# An antibody Fv against ferrous iron transport protein A

The target is ferrous iron transport protein A from Eubacteriales.

Target sequence: MNFCSLDTVKIGKTSKIIDINCNQLIKRRLFDLGIIENSNITPVFRSPFKDPTAYLIRGTIIALRSEDTQKIIVTI

Starting Fv, numbered sequentially along each chain: VH: QVQLVQSGAEVRKPGASVKVSCKASGDTFSKGIISWVRQAPGQGLEWMGSILPKLGLPAYAQKFQGRVTITADESTSTAYMELSSLRSEDTAIYYCARGIEVNSPYGSWGKGTLVTVSS VL: DIQMTQSPSTLSASIGDRVTITCRASEGIDNYLAWYQQKPGKAPKLLIYKASSLYSGAPSRFSGSGSGTDFTLTISSLQPDDFATYYCQQYQSTPFTFGGGTKLEIK

Predicted complex (target, then binder):
């Protein structure tokens, strides 16, 4: 079983969230969008400026920055 | 700053097992990752595996899969690495090291534990 | 597994020299690259992370550069304290492999 930080997941690869260590503001924002442990998440597009990356989760596209995604632990 | 205190040197015969401990001081054991890196005499550094103590989840290098077991005990802030079926080529200094994220460099290192495997 | 190739394996230099050590990854690792210094009988010490960021407490004469597959550690003016072995490490994907090391010796 492999785990990694979300920012290292390659475009198009779906992973499952197992832990969210972001600050409380980011955690609350993710929770409000239904993004919680056991959610599937897939990076689908990377900004030309390298950050943010667009993620597909629960049928919605959201942009997340690497400073936050490095604190989200996933399994592949 | 996090200090990592490792157990003392060990001598083993081929075929035996060894278990090395790594106690984290400070209040951050459950944040980040604890990794095990070994160094045979005169050789380079070799990553063996890691554990995410908060979740009790280990990851192993395939070379050691089946012989290494990495565990964590949050109540004592201690990680363990057990290596079985020892061979003379397992003689090395075994380091524990800590990163603040799963994919991170190692800012804190233990002083190492010499394990000698000889007949 | 991502292989990390360091060169040279041994480097002789004089105090005051500008020293360059290279590290090549077998596949792209973006900037997930660290440099460590190790002296005999001691644990490694982190010098550089994210390819180019100086770790807290590391001397400013150390700098790192590169991305993708080719990386460089530079010591701008070699000091007596810098004679050691240097390792790169990728931390993009497991196993988090190290380079073979570069032993920096006094000329």
């Amino acid at each position: 079983m492999n785990f990694c930080s979300l920012d290292t997941v390659k475009i198009g690869k779906t992973s499952k969230i197992i832990d969210i260590n972001c600050n409380q503001l980011i955690k609350r924002r993710l929770f409000d969008l239904g993004i919680i442990e056991n959610s599937n998440i897939t990076p689908v597009f990377r900004s030309p400026f390298k950050d943010p990356t667009a993620y597909l989760i629960r049928g919605t596209i959201i942009a997340l920055r690497s400073e936050d995604t490095q604190k989200i632990i996933v399994t592949i | 700053q996090v200090q990592l205190v490792q157990s003392g040197a060990e001598v083993r015969k081929p075929g035996a097992s060894v278990k090395v401990s790594c106690k984290a001081s400070g209040d951050t054991f459950s944040k980040g990752i604890i990794s095990w890196v070994r160094q045979a005499p005169g050789q380079g550094l070799e990553w063996m595996g890691s554990i995410l103590p908060k979740l009790g989840l280990p990851a192993y290098a395939q070379k050691f899969q089946g012989r290494v077991t990495i565990t964590a005990d949050e109540s004592t802030s201690t990680a363990y690495m057990e290596l079985s079926s020892l061979r003379s080529e397992d003689t090395a200094i075994y380091y524990c090291a800590r990163g603040i994220e799963v994919n991170s460099p190692y800012g804190s290192w233990g002083k190492g534990t010499l394990v000698t495997v000889s007949s | 597994d991502i292989q990390m190739t360091q060169s040279p394996s041994t480097l002789s230099a004089s105090i005051g020299d500008r020293v360059t050590i290279t590290c090549r990854a077998s596949e792209g690792i973006d900037n997930y690259l660290a440099w460590y210094q190790q002296k005999p009988g001691k644990a490694p010490k982190l010098l550089i992370y994210k390819a180019s960021s100086l770790y807290s407490g590391a001397p400013s004469r150390f700098s790192g550069s590169g991305s993708g597959t080719d990386f460089t550690l530079t010591i701008s003016s070699l000091q007596p304290d810098d004679f050691a072995t240097y390792y790169c490490q990728q931390y993009q994907s497991t196993p988090f492999t190290f380079g073979g090391g570069t032993k920096l010796e006094i000329k």

All structures here are computed, and every change in binding is a prediction rather than a measurement.

## The heavy-chain loops and the target's strands

In the first trial, heavy-chain K54M/N103L brings a large predicted loss of binding. In the starting design, K54 of CDR-H2 forms a salt bridge with target D19 and a hydrogen bond with N21, while N103 of CDR-H3 hydrogen-bonds to target S5 and rests against T8. Neither greasy replacement can reproduce those side-chain bonds, and the variant cannot be placed reliably. Either substitution could be responsible.

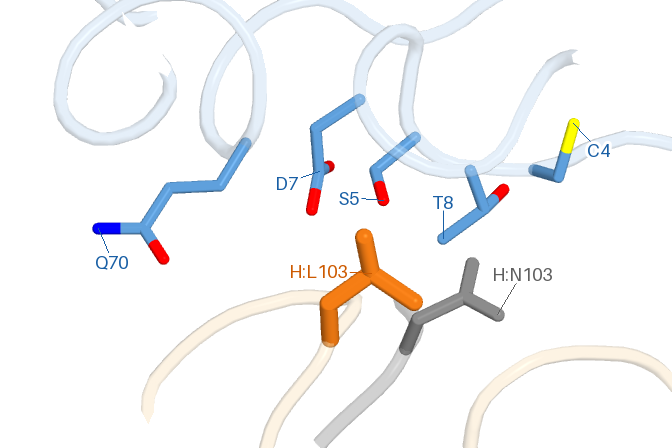
Heavy-chain N103L overlaid on the earlier pose near target S5 and T8, with the old side chain gray, the new one orange and target residues blue. Only one of the repeated predictions is pictured each time, with dashes for its possible hydrogen bonds; a bond that most other predictions lack is treated as absent in the text.

Heavy-chain V102P/light-chain T94M comes out neutral for predicted binding. Proline keeps the valine's contacts with target F3, C4 and I73, and in CDR-L3 methionine reaches target N2 and F3, where threonine only grazed N2. Meanwhile heavy-chain N103 rearranges its hydrogen bonds around target S5 and T8, and heavy-chain L55 leaves target D19. Gains and losses may cancel, and the starting design stays.

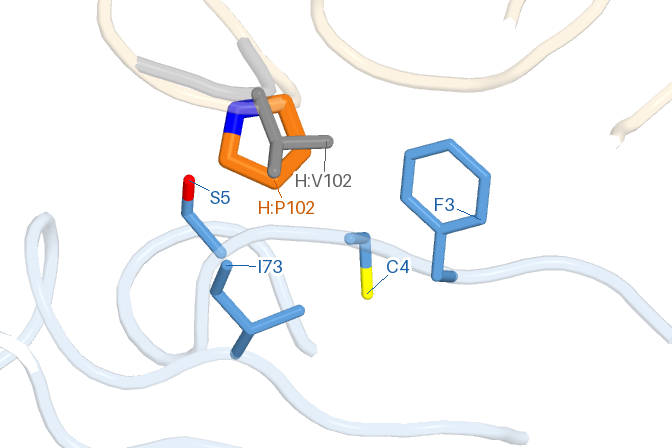
Heavy-chain V102P beside target F3, C4, S5 and I73.

The predicted affinity of heavy-chain L55A/L57S trails the starting design by a wide margin. These CDR-H2 leucines lie against target D19 and F3, respectively. With both shortened, no dependable pose emerges, probably because the loop has too little surface left to cover the target's strands.

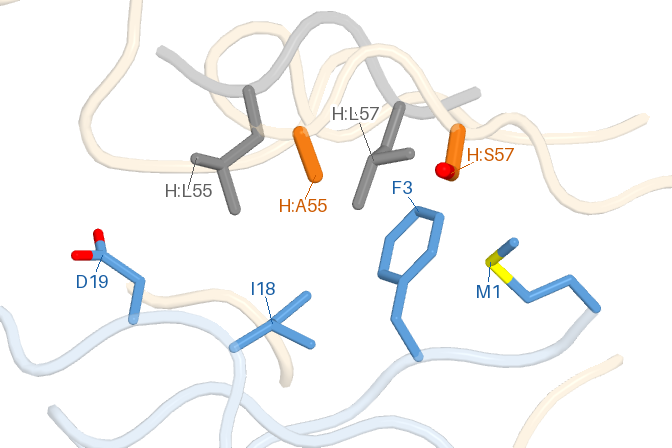
Heavy-chain L55A/L57S near target F3, I18 and D19.

Heavy-chain L57D/E101D appears to compromise modelled binding severely. The first substitution puts a charge where leucine touched the ring of target F3, and the second shortens the CDR-H3 acid that paired with target K71. Both are plausible liabilities, but there is no trustworthy complex to inspect.

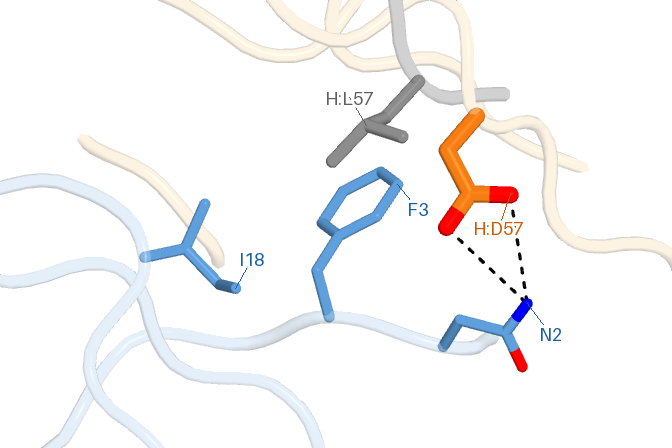
Heavy-chain L57D near target N2, F3 and I18.

## Around target F3 and I73

With heavy-chain L52Y/light-chain Y32W, the target should be bound about as well as before, by prediction. The CDR-H2 tyrosine retains leucine's contacts with target F3 and I73 and adds hydrogen bonds to D19 and N21. In CDR-L1, tryptophan lies against target D7 and T8 but gives up the hydrogen bond to D7. Elsewhere, light-chain E27 gains a salt bridge to target K10, while heavy-chain E101 loses its bridge to K71 and V102 loses F3. This looks like an even trade, and it is not kept.

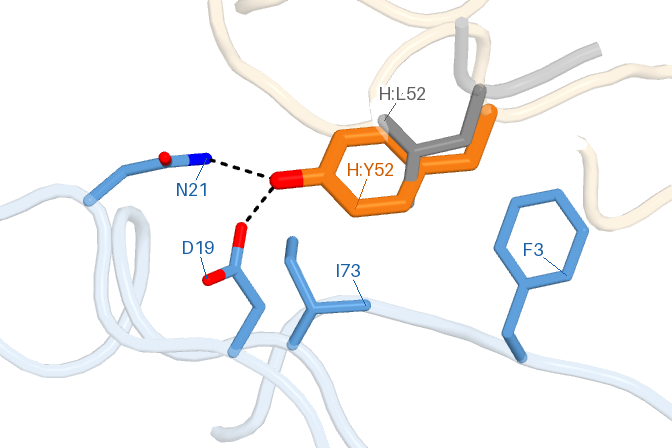
Heavy-chain L52Y among target F3, D19, N21 and I73.

Heavy-chain L52R/L57A probably lowers predicted affinity a great deal. Both leucines touched target F3, and L52 also met I73. Bringing a charge to that nonpolar patch while trimming its cover could explain why no credible pose is found.

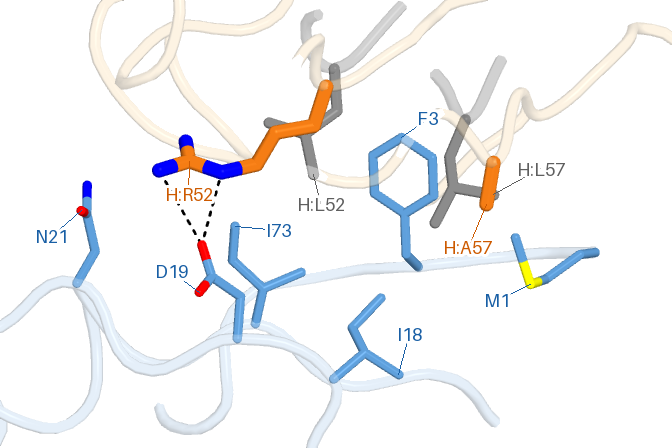
Heavy-chain L52R/L57A near target F3, D19 and I73.

The predicted outcome of heavy-chain L52I/light-chain T94M is an improvement, and this becomes the best design so far. Isoleucine meets the same target F3 and I73 as leucine did, while methionine replaces a glancing touch on target N2 with packing against F3. A flexible nonpolar side chain suits an aromatic ring. Still, T94M gave no net gain alongside heavy-chain V102P, so the credit belongs to the pair.

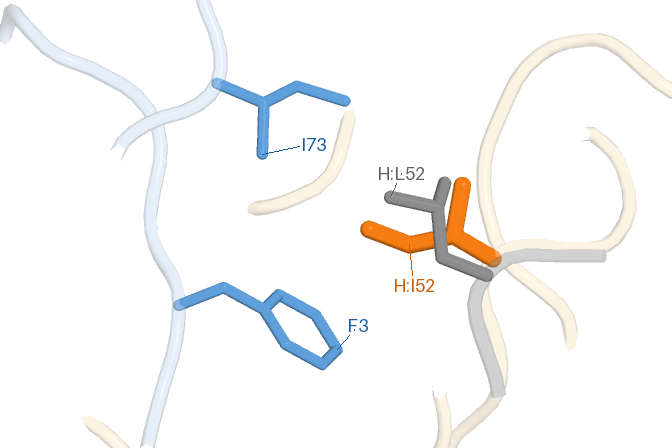
Heavy-chain L52I against target F3 and I73.

Heavy-chain S50E/light-chain F96Y is predicted to destabilize binding relative to the best design so far. Neither original residue touched the target consistently. Now the CDR-H2 glutamate presses against target F3, the CDR-L3 tyrosine brushes it, and light-chain M94 also reaches target N2. The added contact may not repay the cost of bringing polar groups, especially a carboxylate, beside the ring.

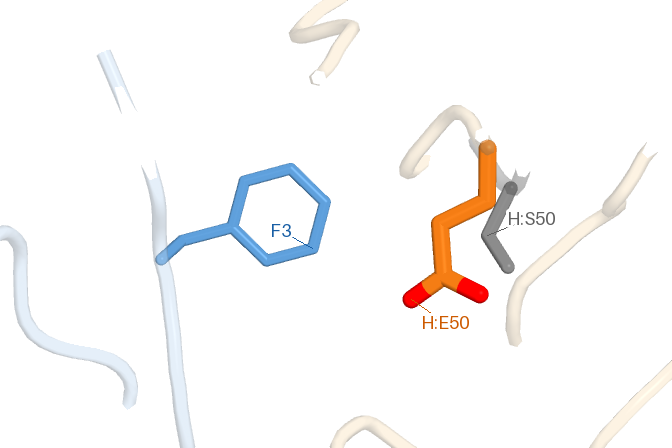
Heavy-chain S50E beside target F3.

## Target D19, Q70 and their surroundings

The predicted affinity of heavy-chain K54Y/E101L roughly equals that of the best design so far. Tyrosine hydrogen-bonds to target D19 and lies against it, but the salt bridge and the bond to N21 are gone. Leucine keeps the glutamate's contact with target Q70 while dropping the bridge to K71, and heavy-chain N103 picks up target C4. These salt bridges seem replaceable in this combination, though the variant is not carried forward.

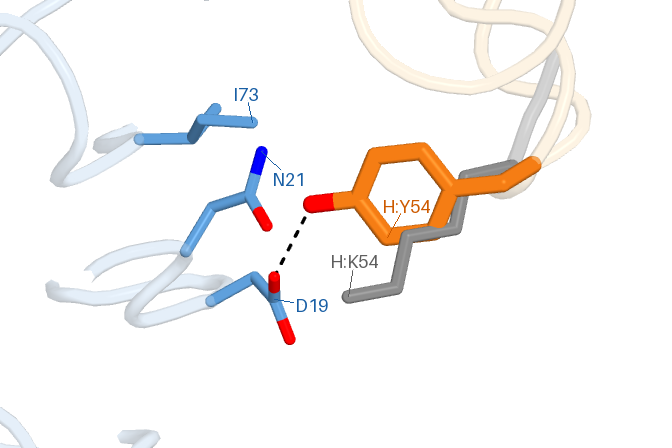
Heavy-chain K54Y near target D19, N21 and I73.

Heavy-chain P58N/V102L appears to damage predicted binding badly, leaving no reliable pose. P58 only skims target F3, but its ring may help shape CDR-H2. V102 sits against target F3, C4 and I73, where a longer leucine might not fit. The trial cannot separate these explanations.

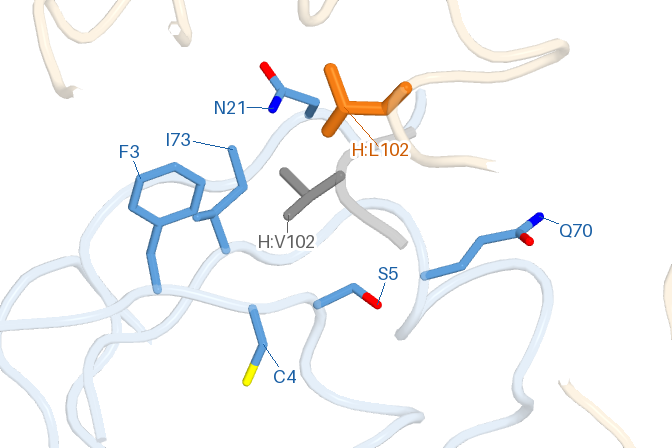
Heavy-chain V102L overlaid on the earlier pose near target F3, C4 and I73.

With heavy-chain E101L/light-chain Q92L, the target is predicted to be bound better, and this takes over as the best design so far. L101 again keeps target Q70 and forgoes K71. In CDR-L3, L92 exchanges a hydrogen bond to the backbone of target T8 for packing against that residue, and heavy-chain I33 of CDR-H1 now meets target F3. Exposed polar bonds compete with water, so nonpolar cover of these helical residues may be worth more. Neither substitution is tested alone.

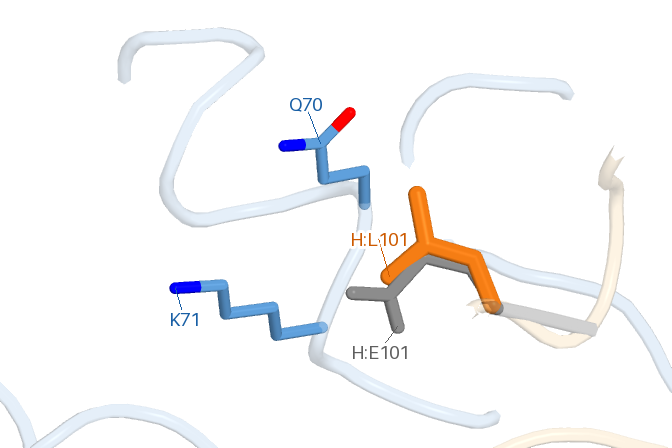
Heavy-chain E101L beside target Q70 and K71.

## CDR-H3 and the neighbouring loops

Heavy-chain I100V/V102P probably lowers predicted affinity. Position 100 has no lasting target contact with either residue, and proline preserves the contacts with target F3, C4 and I73. However, heavy-chain N103 loses a hydrogen bond to target S5, as it did in the earlier proline trial. A subtle change in loop geometry may be at work.

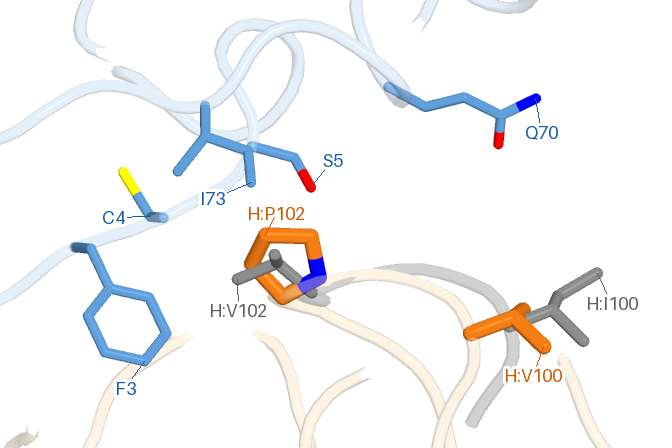
Heavy-chain I100V/V102P near target F3, C4, S5 and I73.

The predicted outcome of heavy-chain K54Y/V102P is a loss. Tyrosine again hydrogen-bonds to target D19 at the expense of the salt bridge and the N21 bond, while proline holds target F3 and I73 but shifts from C4 to S5. Each substitution appeared earlier in a neutral pair, so their cost seems to depend on the surrounding residues.

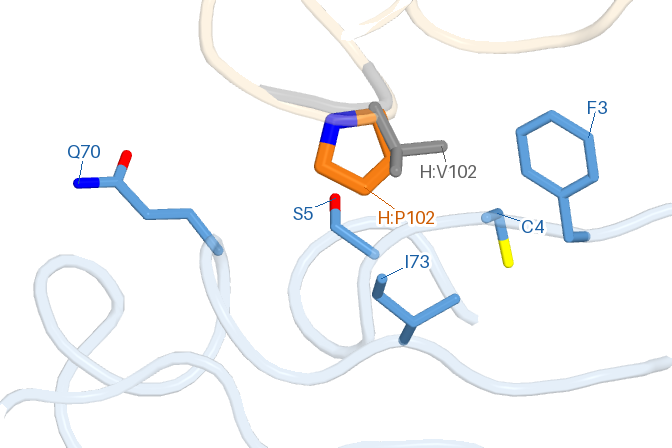
Heavy-chain V102P beside target F3, C4, S5 and I73.

Heavy-chain V102T/light-chain Y32Q is destabilizing for modelled binding. Threonine is valine's size but more polar, and it keeps target F3 and C4 while losing I73. Glutamine scarcely reaches target D7, whereas tyrosine hydrogen-bonded to it and covered T8. Heavy-chain I33 also leaves target F3, so the interface appears to thin in several places.

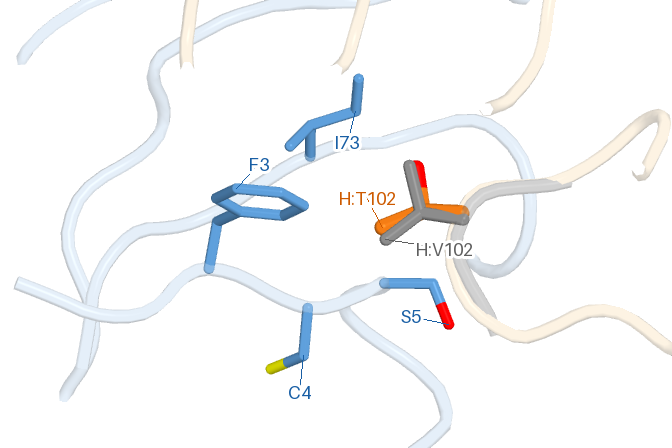
Heavy-chain V102T near target F3, C4 and I73.

The predicted affinity of heavy-chain N103Y/light-chain K50H falls far below the best design so far, and the complex cannot be modelled with confidence. Asparagine's compact amide bonds to both the side chain and the backbone of target S5, a fit that tyrosine is unlikely to match. K50, in CDR-L2, has no regular target contact, though an indirect effect is possible.

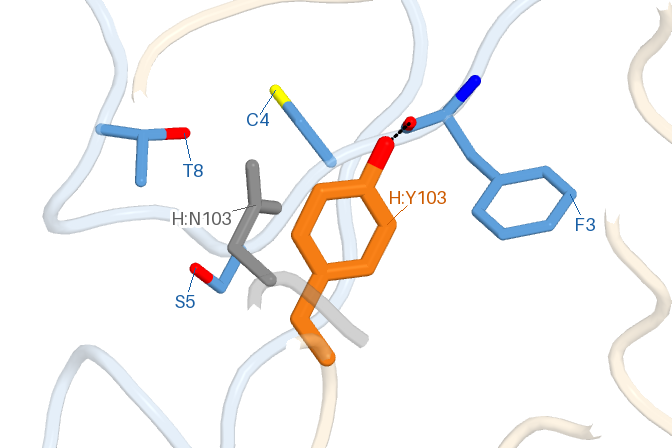
Heavy-chain N103Y near target F3, C4, S5 and T8.

Heavy-chain I52L/K54S appears to weaken predicted binding. The restored leucine still touches target F3 and I73, but serine hardly reaches D19 and loses the lysine's bonds to D19 and N21. The contacts point to position 54, although the reversion at 52 may contribute.

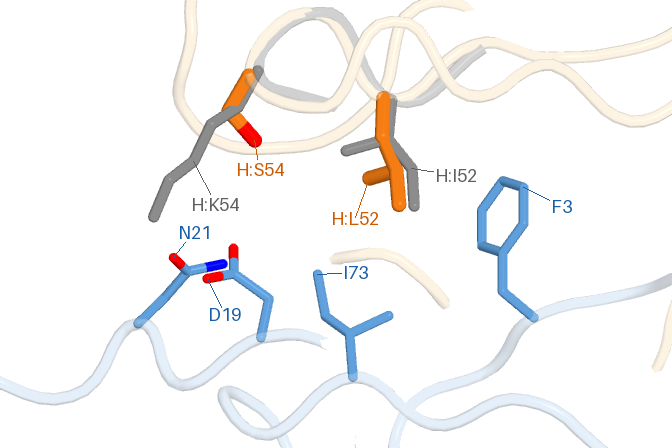
Heavy-chain I52L/K54S near target F3, D19, N21 and I73.

With heavy-chain A59L/L101I, the target is expected to be bound far worse, and no convincing pose results. A59, in CDR-H2, already touches target F3 with just a methyl group, so leucine may crowd it. Isoleucine branches closer to the backbone than the leucine that meets target Q70, and could disturb CDR-H3.

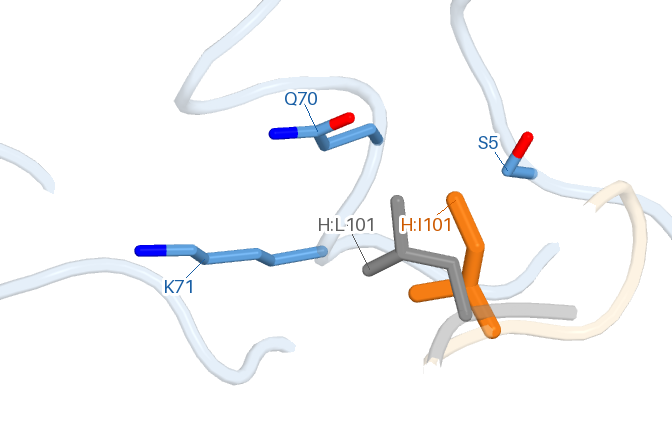
Heavy-chain L101I near target S5, Q70 and K71.

Heavy-chain N103W/light-chain K50H probably cuts predicted affinity sharply, again without a reliable pose. Tryptophan would put a large ring where asparagine bonds to target S5 and rests against T8. K50H confounds both aromatic trials, but N103L also fared very poorly with a different partner, which suggests that the asparagine matters.

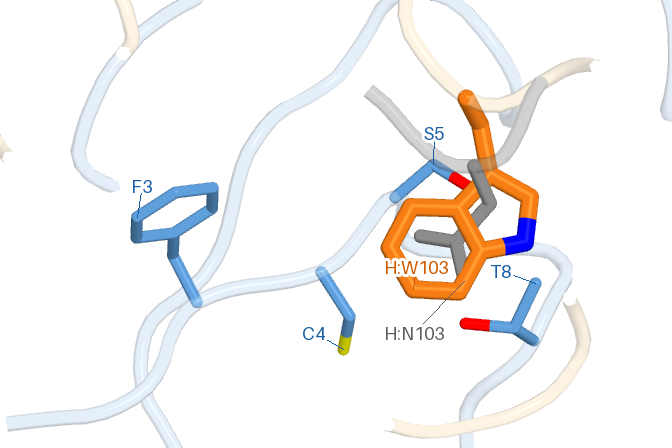
Heavy-chain N103W overlaid on the earlier pose near target F3, C4, S5 and T8.

## The interface as a whole

The best design overall carries heavy-chain L52I/E101L and light-chain Q92L/T94M. It is predicted to bind far better than the starting Fv, with moderate confidence in the modelled interface.

Final sequence: VH: QVQLVQSGAEVRKPGASVKVSCKASGDTFSKGIISWVRQAPGQGLEWMGSIIPKLGLPAYAQKFQGRVTITADESTSTAYMELSSLRSEDTAIYYCARGILVNSPYGSWGKGTLVTVSS VL: DIQMTQSPSTLSASIGDRVTITCRASEGIDNYLAWYQQKPGKAPKLLIYKASSLYSGAPSRFSGSGSGTDFTLTISSLQPDDFATYYCQQYLSMPFTFGGGTKLEIK

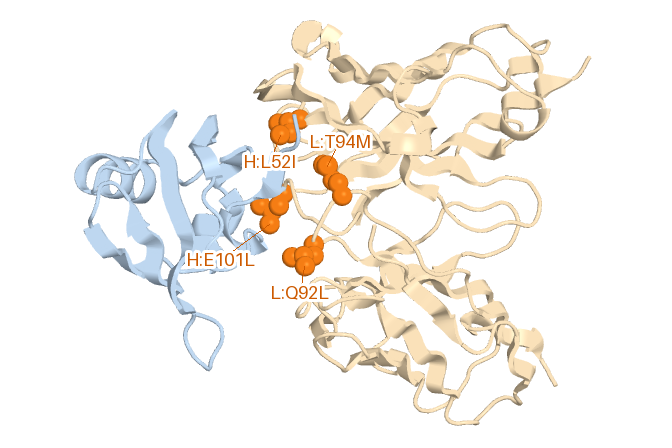
The final complex, with the target pale blue, the binder pale orange and side chains that differ from the start as orange spheres.

The predictions favor a close, nonpolar enclosure of target F3, built from heavy-chain I33, I52, L57, A59 and V102 and light-chain M94, with I52 and V102 also covering target I73. Heavy-chain L55 extends the cover to target I18 and D19. On the helical side, they favor the pair of leucines at heavy-chain 101 and light-chain 92, against target Q70 and T8, and the salt bridge to K71 seems dispensable.

Polar groups are favored where they have a matching partner: asparagine at heavy-chain 103 for target S5, lysine at heavy-chain 54 for target D19 and N21, and tyrosine at light-chain 32 for target D7. Tyrosine at heavy-chain 54 and tryptophan at light-chain 32 are each tolerated in one combination, with no net gain.

Since every substitution was tried with a partner, the warnings are inferences. The predictions argue against putting charges beside target F3, shortening the CDR-H2 leucines, enlarging heavy-chain A59 or V102, and replacing heavy-chain N103 with a bulky hydrophobic residue.